Interviewer: The surface this binder covers is a helical patch on an ArsR family transcriptional regulator from Actinomycetes, and the binder is a nanobody.

The target sequence: MANYQDGLDAVTSALAQSTRRQILDRLCTGTATSSDLSELTGVGLPTIAKHIATLTAAGLISARKSGRVVTHRIRLAGFDELQAWIATRRSFWDNQLDALERHLEDR

The starting nanobody: EVQLQASGGGLVQAGGSLRLSCAASRSLFFFIATGWYRQAPGKQRELVASIMLFGLKIYPDSVKGRFAISRDNAENTVYLQMNSLKPEDTAVYYCNTIDLRGREFWGQGTQVTVSS

The predicted pose of the binder on its target:
């Protein structure tokens, strides 16, 4: 089992490339084949396969095979760790600012 | 969880423009889709524009090229610029967002009326 840091590294690395972000956005609207994603992005199937592998390894998408057709789908749970990491940092910072603001107002 | 306030509707002559605003009560970061729907009397609510988590913009053919969605993350606001308006664009416009759990949140509608 990857630790908290390893999972976060995989997700952030997967998101660092614009084509993979385009793929994720498309999959938010519904499932898609690799051919659909190639057409959307203008990127060839071999490169799409590499992007799919990266997204799959990061836990951000999954595949379903029905007969000989493979469709990809977004795995929203894969974003949970990143979302939680960001939310915790924002909450901490907001609380520090609120405490300082109250202190200054009470003076 | 999130409250949405739509504004900017009104009466406009055909060929005119309007800009709708959808202000969110908190950051829309990590919402998978945010966008606009419209409903004319006696018709089903239909998608008008959507902007996805990482910026992919989606429009039905009926408004493509005339409407433009944009997002200002610093202001927690999504905009719909409507150009070349037609009487058939007359409807109540609603903004909507979908969080990472798939939950939908809707704003109150704003009336857009396009006179011929």

How do they meet?

Designer: The nanobody's CDR2 loop lies against the target's helix around Asp25, while CDR1 and CDR3 reach the helical stretch around Gln83. Nanobody numbering simply runs along the chain. Every structure and outcome here is a computer prediction of binding, and none is a measurement.

Interviewer: What does Leu100Ala do in the nanobody's CDR3?

Designer: The variant is much less likely to bind, by the model. Leu100 rests against the target's Gln83, and with alanine there is no reliable pose. A methyl group is probably too short to reach that surface.

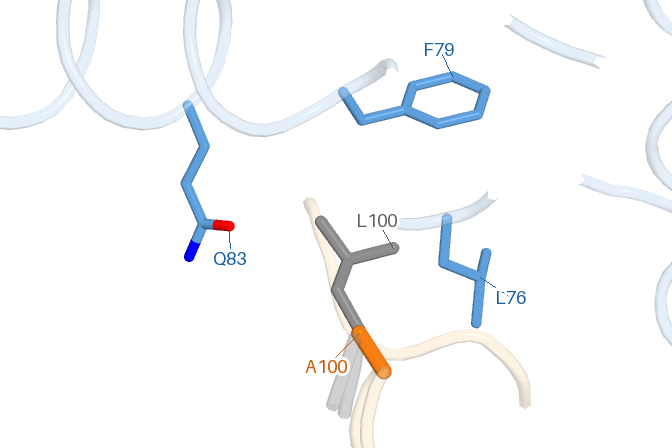
Leu100Ala beside the target's Leu76, Phe79 and Gln83, with the old side chain gray, the new one orange and target residues blue. These views use one predicted model apiece and draw its polar contacts as dashes; only those that persist from model to model count as bonds in the text.

Interviewer: And Met52Asn/Leu53Arg/Leu100Thr?

Designer: It underperforms badly in silico. In CDR2, Met52 lies across the target's Asp25, Cys28 and Thr29, and the Leu53 backbone hydrogen-bonds to Asp25. With polar residues there and at 100, the model finds no convincing complex. Lost nonpolar contact is a plausible cause, but I can't blame any single swap.

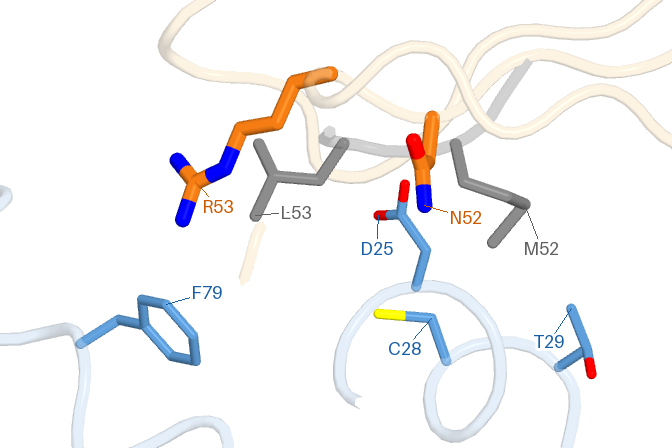
Met52Asn and Leu53Arg laid onto the earlier pose, near the target's Asp25, Cys28, Thr29 and Phe79.

Interviewer: What about Phe29Arg, in CDR1?

Designer: By the model, it is less likely to bind. Phe29 leans on the target's Ile86, whereas arginine finds no lasting partner, and the nanobody's neighboring Phe30 loses Leu82 and Gln83. A charged side chain seems ill suited to this greasy spot.

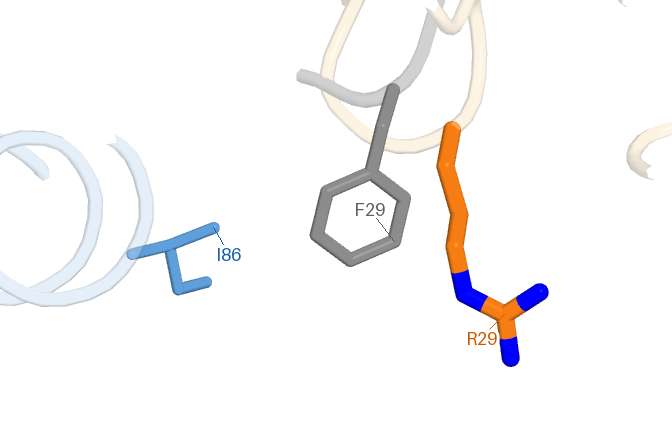
Phe29Arg beside the target's Ile86.

Interviewer: How does Phe30Tyr/Leu53Tyr/Phe54Trp fare?

Designer: It falls far short of the start in silico, with no dependable pose. Originally, Phe30 meets the target's Leu82, Gln83 and Ile86, Leu53 bonds to Asp25, and CDR2's Phe54 nestles among Leu15, Arg21, Leu24, Asp25 and Phe79. Every swap adds bulk, so crowding is possible, though I can't say where.

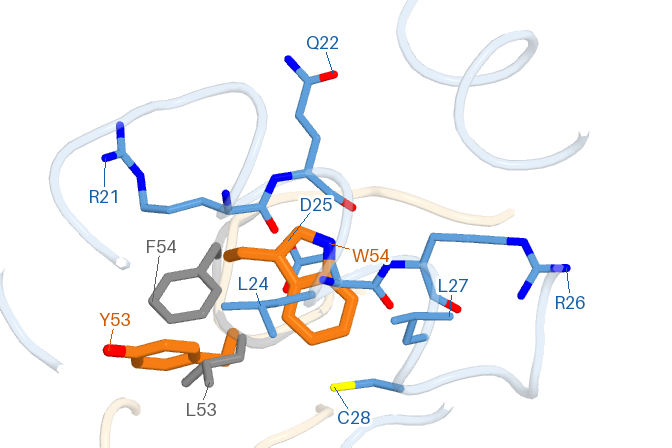
Phe54Trp and Leu53Tyr laid onto the earlier pose, near the target's Arg21, Leu24, Asp25 and Cys28.

Interviewer: And Phe54Arg alone?

Designer: Binding becomes far less likely, by the model. Phe54's ring contacts and its backbone bond to the target's Asp25 give way to no trustworthy pose. Arginine might seem a partner for Asp25, but it would probably put its charge among leucines and near the target's own Arg21.

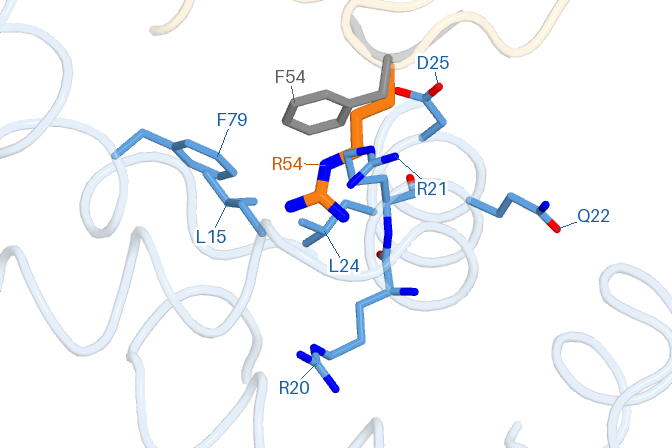
Phe54Arg laid onto the earlier pose, among the target's Leu15, Arg21, Leu24, Asp25 and Phe79.

Interviewer: What happens with Leu56Met, also in CDR2?

Designer: This variant outperforms the start in silico and becomes the best design so far. Methionine keeps leucine's backbone hydrogen bond and close contact with the target's Asp25, and also reaches Arg26. Its longer, flexible chain can presumably lie along the arginine's nonpolar stem.

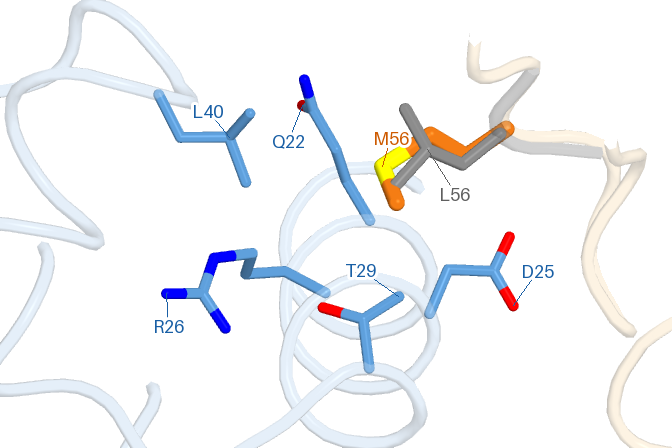
Leu56Met near the target's Asp25, Arg26 and Thr29.

Interviewer: With Met56 in place, what does Leu100Phe do?

Designer: The model rates it more likely to bind, so Phe100 is carried forward too. In the Met56 design, Leu100 only grazes the target's Leu76, Phe79 and Gln83, while phenylalanine sits firmly against them. The broad ring appears to fill space that leucine leaves open.

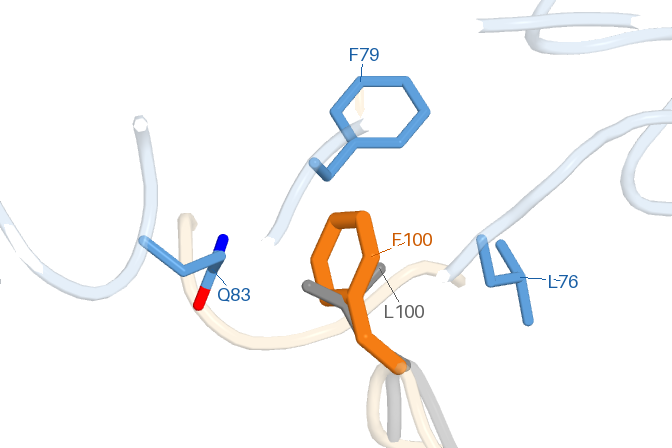
Leu100Phe beside the target's Leu76, Phe79 and Gln83.

Interviewer: And Ser27Trp, in CDR1?

Designer: It performs about level with the best design so far in silico, so serine stays. Ser27 touches the target's Arg90, and tryptophan adds Ile86. The extra contact brings no evident gain, perhaps because it lies at the interface's rim.

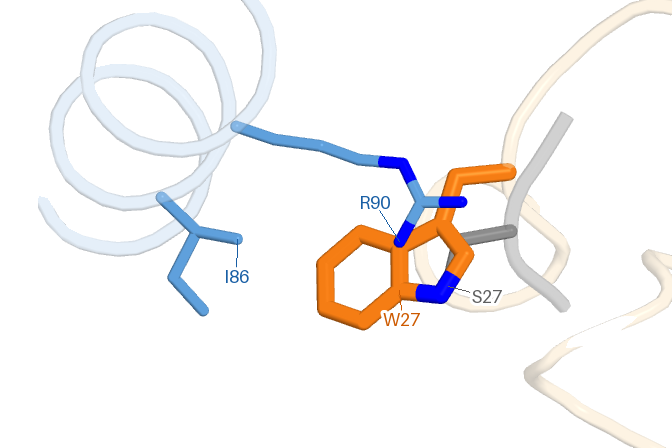
Ser27Trp beside the target's Ile86 and Arg90.

Interviewer: What comes of Phe54Leu?

Designer: The variant underperforms sharply in silico. Phe54 is seated against the target's Leu15, Arg21, Leu24 and Asp25, but with leucine the model can't place the nanobody reliably. Being hydrophobic is apparently insufficient here, and the ring's size and flat shape may matter.

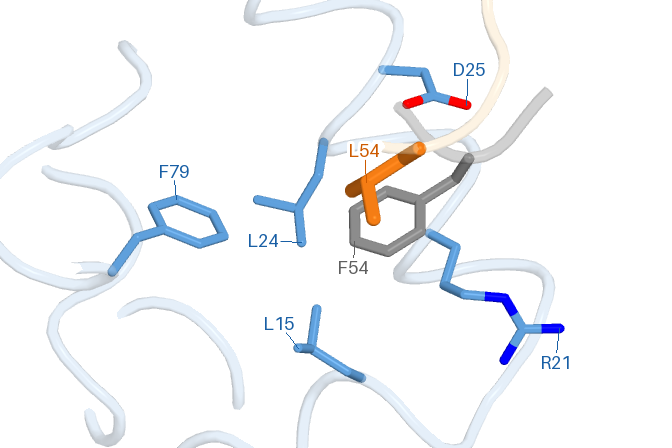
Phe54Leu among the target's Leu15, Arg21, Leu24, Asp25 and Phe79.

Interviewer: And the same swap in CDR1, Phe29Leu?

Designer: It is about as likely to bind, by the model, and isn't adopted. Phe29 rests on the target's Leu82 and Ile86, while leucine merely brushes Gln83. Those ring contacts look dispensable, which suggests that arginine's trouble here involves more than losing them.

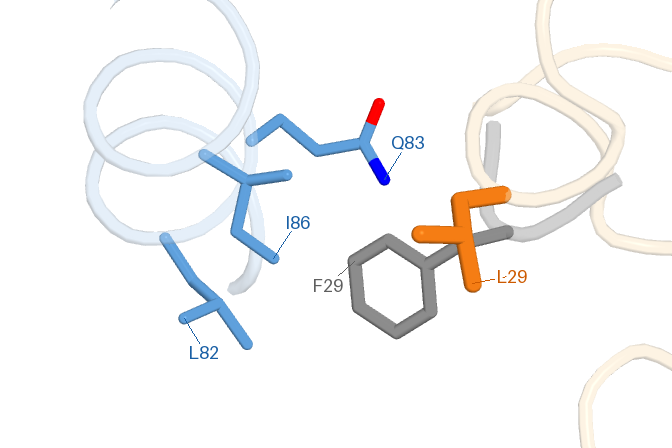
Phe29Leu near the target's Leu82, Gln83 and Ile86.

Interviewer: How about Met52Leu/Met56Leu/Ile58Leu, all in CDR2?

Designer: In silico it does far worse than the best design so far. Position 52 keeps the target's Asp25 but loses Cys28 and Thr29, position 56 gives up Arg26, and position 58 skims Thr29 either way. Branched leucine seems to lack methionine's reach. Undoing the earlier gain at 56 probably contributes, but I can't apportion the loss.

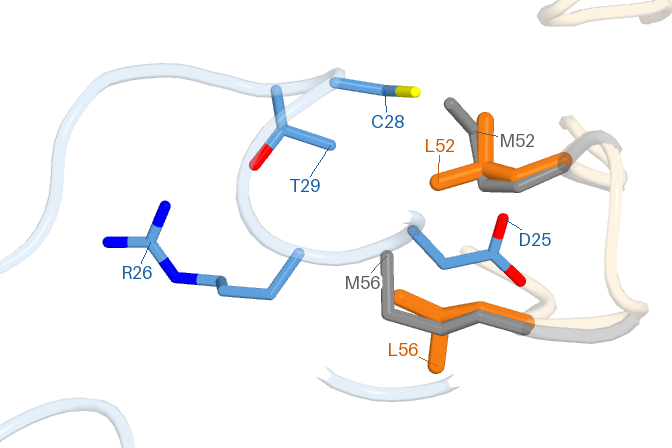
Met56Leu and Met52Leu near the target's Asp25, Arg26, Cys28 and Thr29.

Interviewer: What does Ser27Gly do?

Designer: The predicted likelihood of binding hardly moves, and serine remains. Glycine gives up serine's contact with the target's Arg90 and makes no stable replacement, so that contact appears to contribute little.

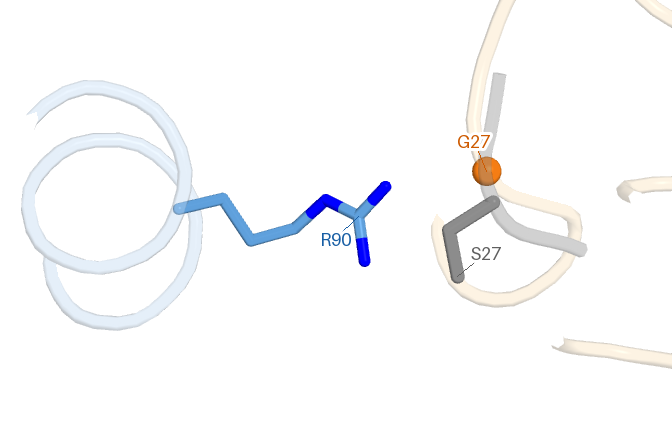
Ser27Gly beside the target's Arg90.

Interviewer: And Phe100Val?

Designer: By the model, this one is much less likely to bind. Where phenylalanine covers the target's Leu76, Phe79 and Gln83, valine only grazes Leu76 and Gln83. The nanobody's Phe30 picks up Leu82, without making up the difference. As with alanine, a short side chain probably leaves the site underfilled.

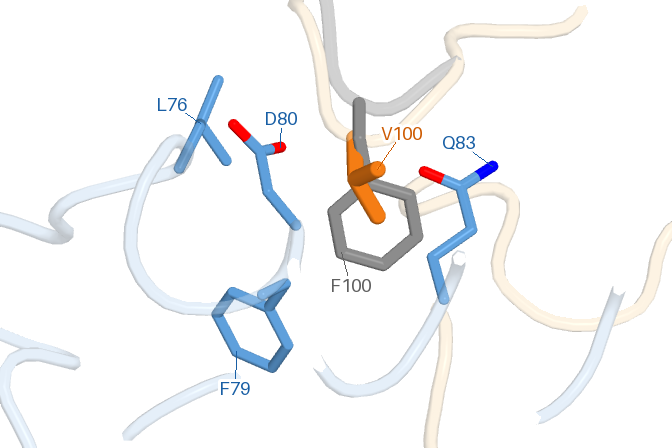
Phe100Val near the target's Leu76, Phe79, Asp80 and Gln83.

Interviewer: What about Phe54Tyr?

Designer: It underperforms heavily in silico, with no credible pose. Tyrosine adds only a hydroxyl to the ring that sits by the target's Leu15 and Leu24. I infer that the pocket lacks either room or a hydrogen-bonding partner for it.

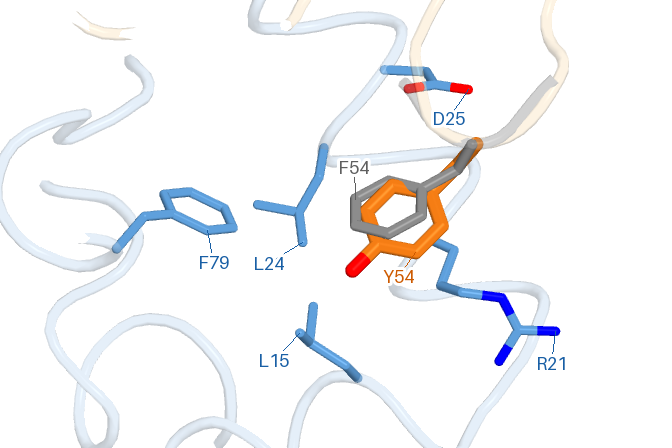
Phe54Tyr laid onto the earlier pose, among the target's Leu15, Arg21, Leu24, Asp25 and Phe79.

Interviewer: How does Phe29Leu/Leu53Met/Gly102Met do?

Designer: It outperforms the best design so far in silico and replaces it, with all these swaps retained. Position 29 trades contact with the target's Leu82 and Ile86 for a backbone hydrogen bond to Gln83. Met53 keeps the backbone bond to Asp25 and adds Phe79. In CDR3, Met102 reaches Leu76, where glycine has no steady partner. Meanwhile, the nanobody's Ile32 loses Cys28.

The methionines plausibly help by covering more hydrophobic surface. Phe29Leu alone changes little, but neither methionine is tried separately, so the credit belongs to the combination.

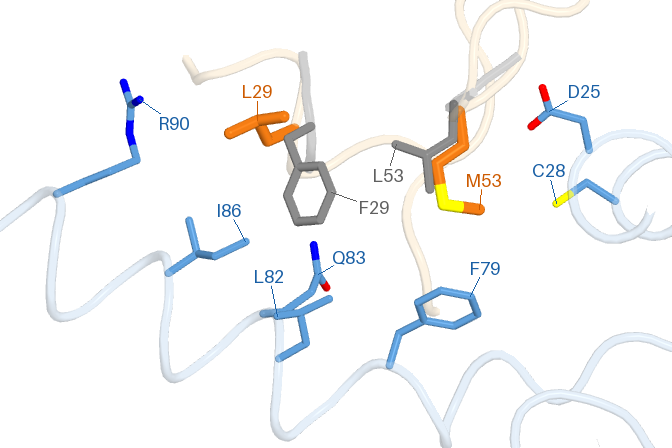
Leu53Met and Phe29Leu near the target's Asp25, Phe79, Leu82, Gln83 and Ile86.

Interviewer: And Phe54Tyr on this new background?

Designer: Again the variant is far less likely to bind, by the model. Phe54 still lies against the target's Leu15, Arg21, Leu24 and Asp25, and tyrosine yields no settled pose. The other swaps apparently don't make the hydroxyl any easier to accommodate.

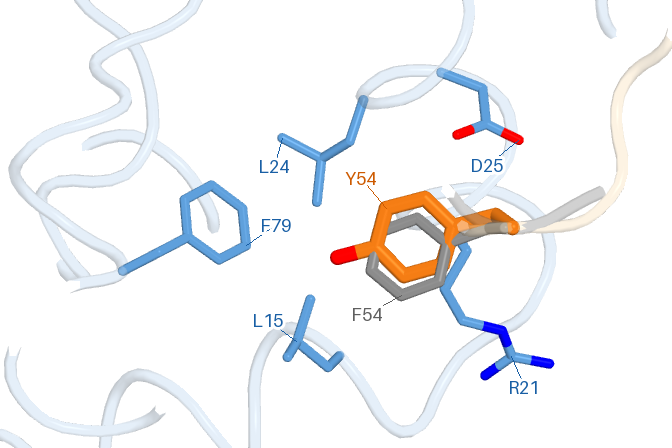
Phe54Tyr laid onto the preceding design's pose, beside the target's Leu15, Arg21, Leu24, Asp25 and Phe79.

Interviewer: What does Phe54Glu give?

Designer: It underperforms by a wide margin in silico, and no reliable complex emerges. Glutamate could in principle pair with the target's Arg21, but it removes the ring and would bring negative charge close to Asp25 and the leucines. Neither charge seems to suit this pocket.

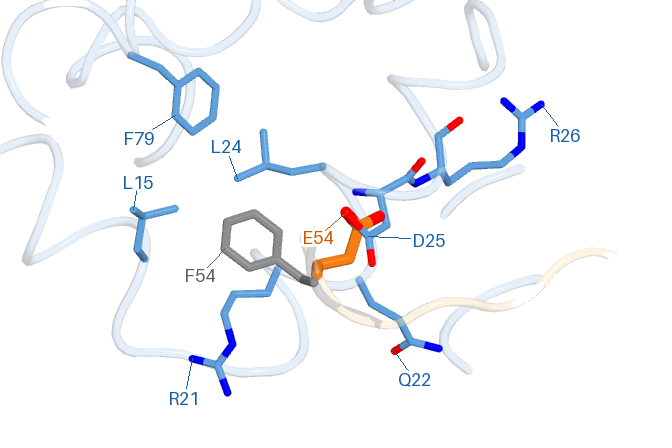
Phe54Glu laid onto the earlier pose, among the target's Leu15, Arg21, Leu24, Asp25 and Phe79.

Interviewer: And Phe30Leu/Phe54Ala/Phe100Leu?

Designer: The model makes binding much less likely and offers no firm pose. The swaps strip the rings from Phe30, now against the target's Gln83 and Ala87, from Phe54 in its pocket, and from Phe100 over Leu76 and Phe79. Earlier results make 54 and 100 the suspects, and the effect of Phe30Leu stays unknown.

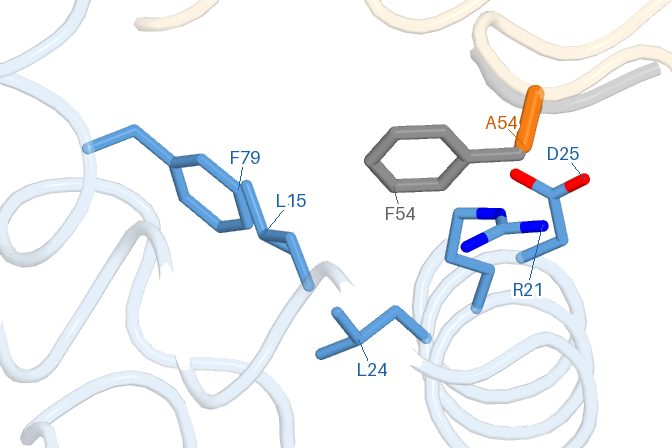
Phe54Ala laid onto the earlier pose, among the target's Leu15, Arg21, Leu24, Asp25 and Phe79.

Interviewer: What about Ser27Asp?

Designer: In silico it is essentially a tie, so serine is kept. Serine now only just reaches the target's Arg90, whereas aspartate forms a salt bridge with it. An exposed ion pair competes with water, which may explain the lack of gain.

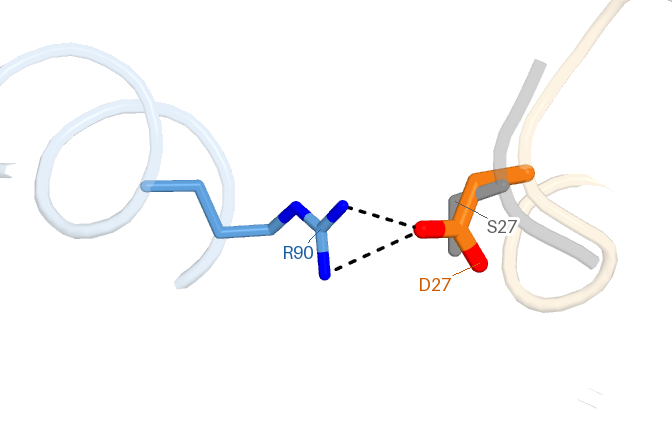
Ser27Asp beside the target's Arg90.

Interviewer: Which design is the best overall?

Designer: The one carrying Phe29Leu/Leu53Met/Leu56Met/Leu100Phe/Gly102Met. It is far more likely to bind than the start, by the model, and its interface is confidently predicted.

Its sequence: EVQLQASGGGLVQAGGSLRLSCAASRSLLFFIATGWYRQAPGKQRELVASIMMFGMKIYPDSVKGRFAISRDNAENTVYLQMNSLKPEDTAVYYCNTIDFRMREFWGQGTQVTVSS

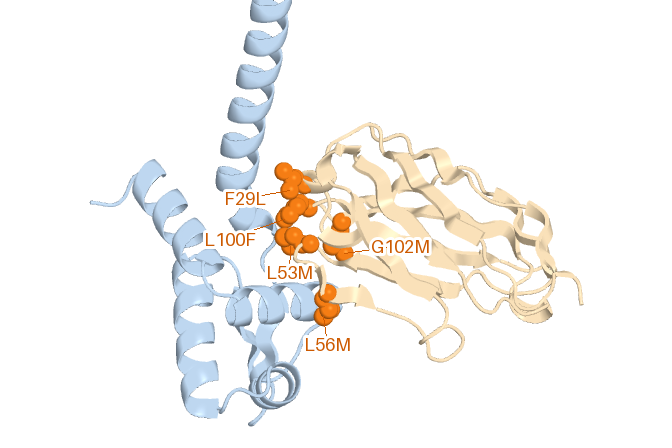
The whole final complex, with the target pale blue, the nanobody pale orange and side chains that differ from the start as orange spheres.

Interviewer: So what does this target want from a binder?

Designer: The predictions favor phenylalanine at nanobody position 54, against the target's Leu15, Arg21, Leu24 and Asp25, with the backbone of residues 53 to 56 hydrogen-bonding to Asp25. They also favor a large hydrophobic side chain at 100, phenylalanine being the best tried, over Leu76, Phe79 and Gln83.

Around those anchors, long, flexible nonpolar side chains do well. Methionine at 56 helps on its own, while the support for methionine at 52, 53 and 102 comes only from combined swaps. Phe30 and Ile32 supply further nonpolar contact, though neither is varied alone. Position 29 accepts phenylalanine or leucine, and position 27 seems indifferent.

By these predictions, avoid replacing Phe54, even with tyrosine or leucine, and avoid small side chains at 100 and arginine at 29.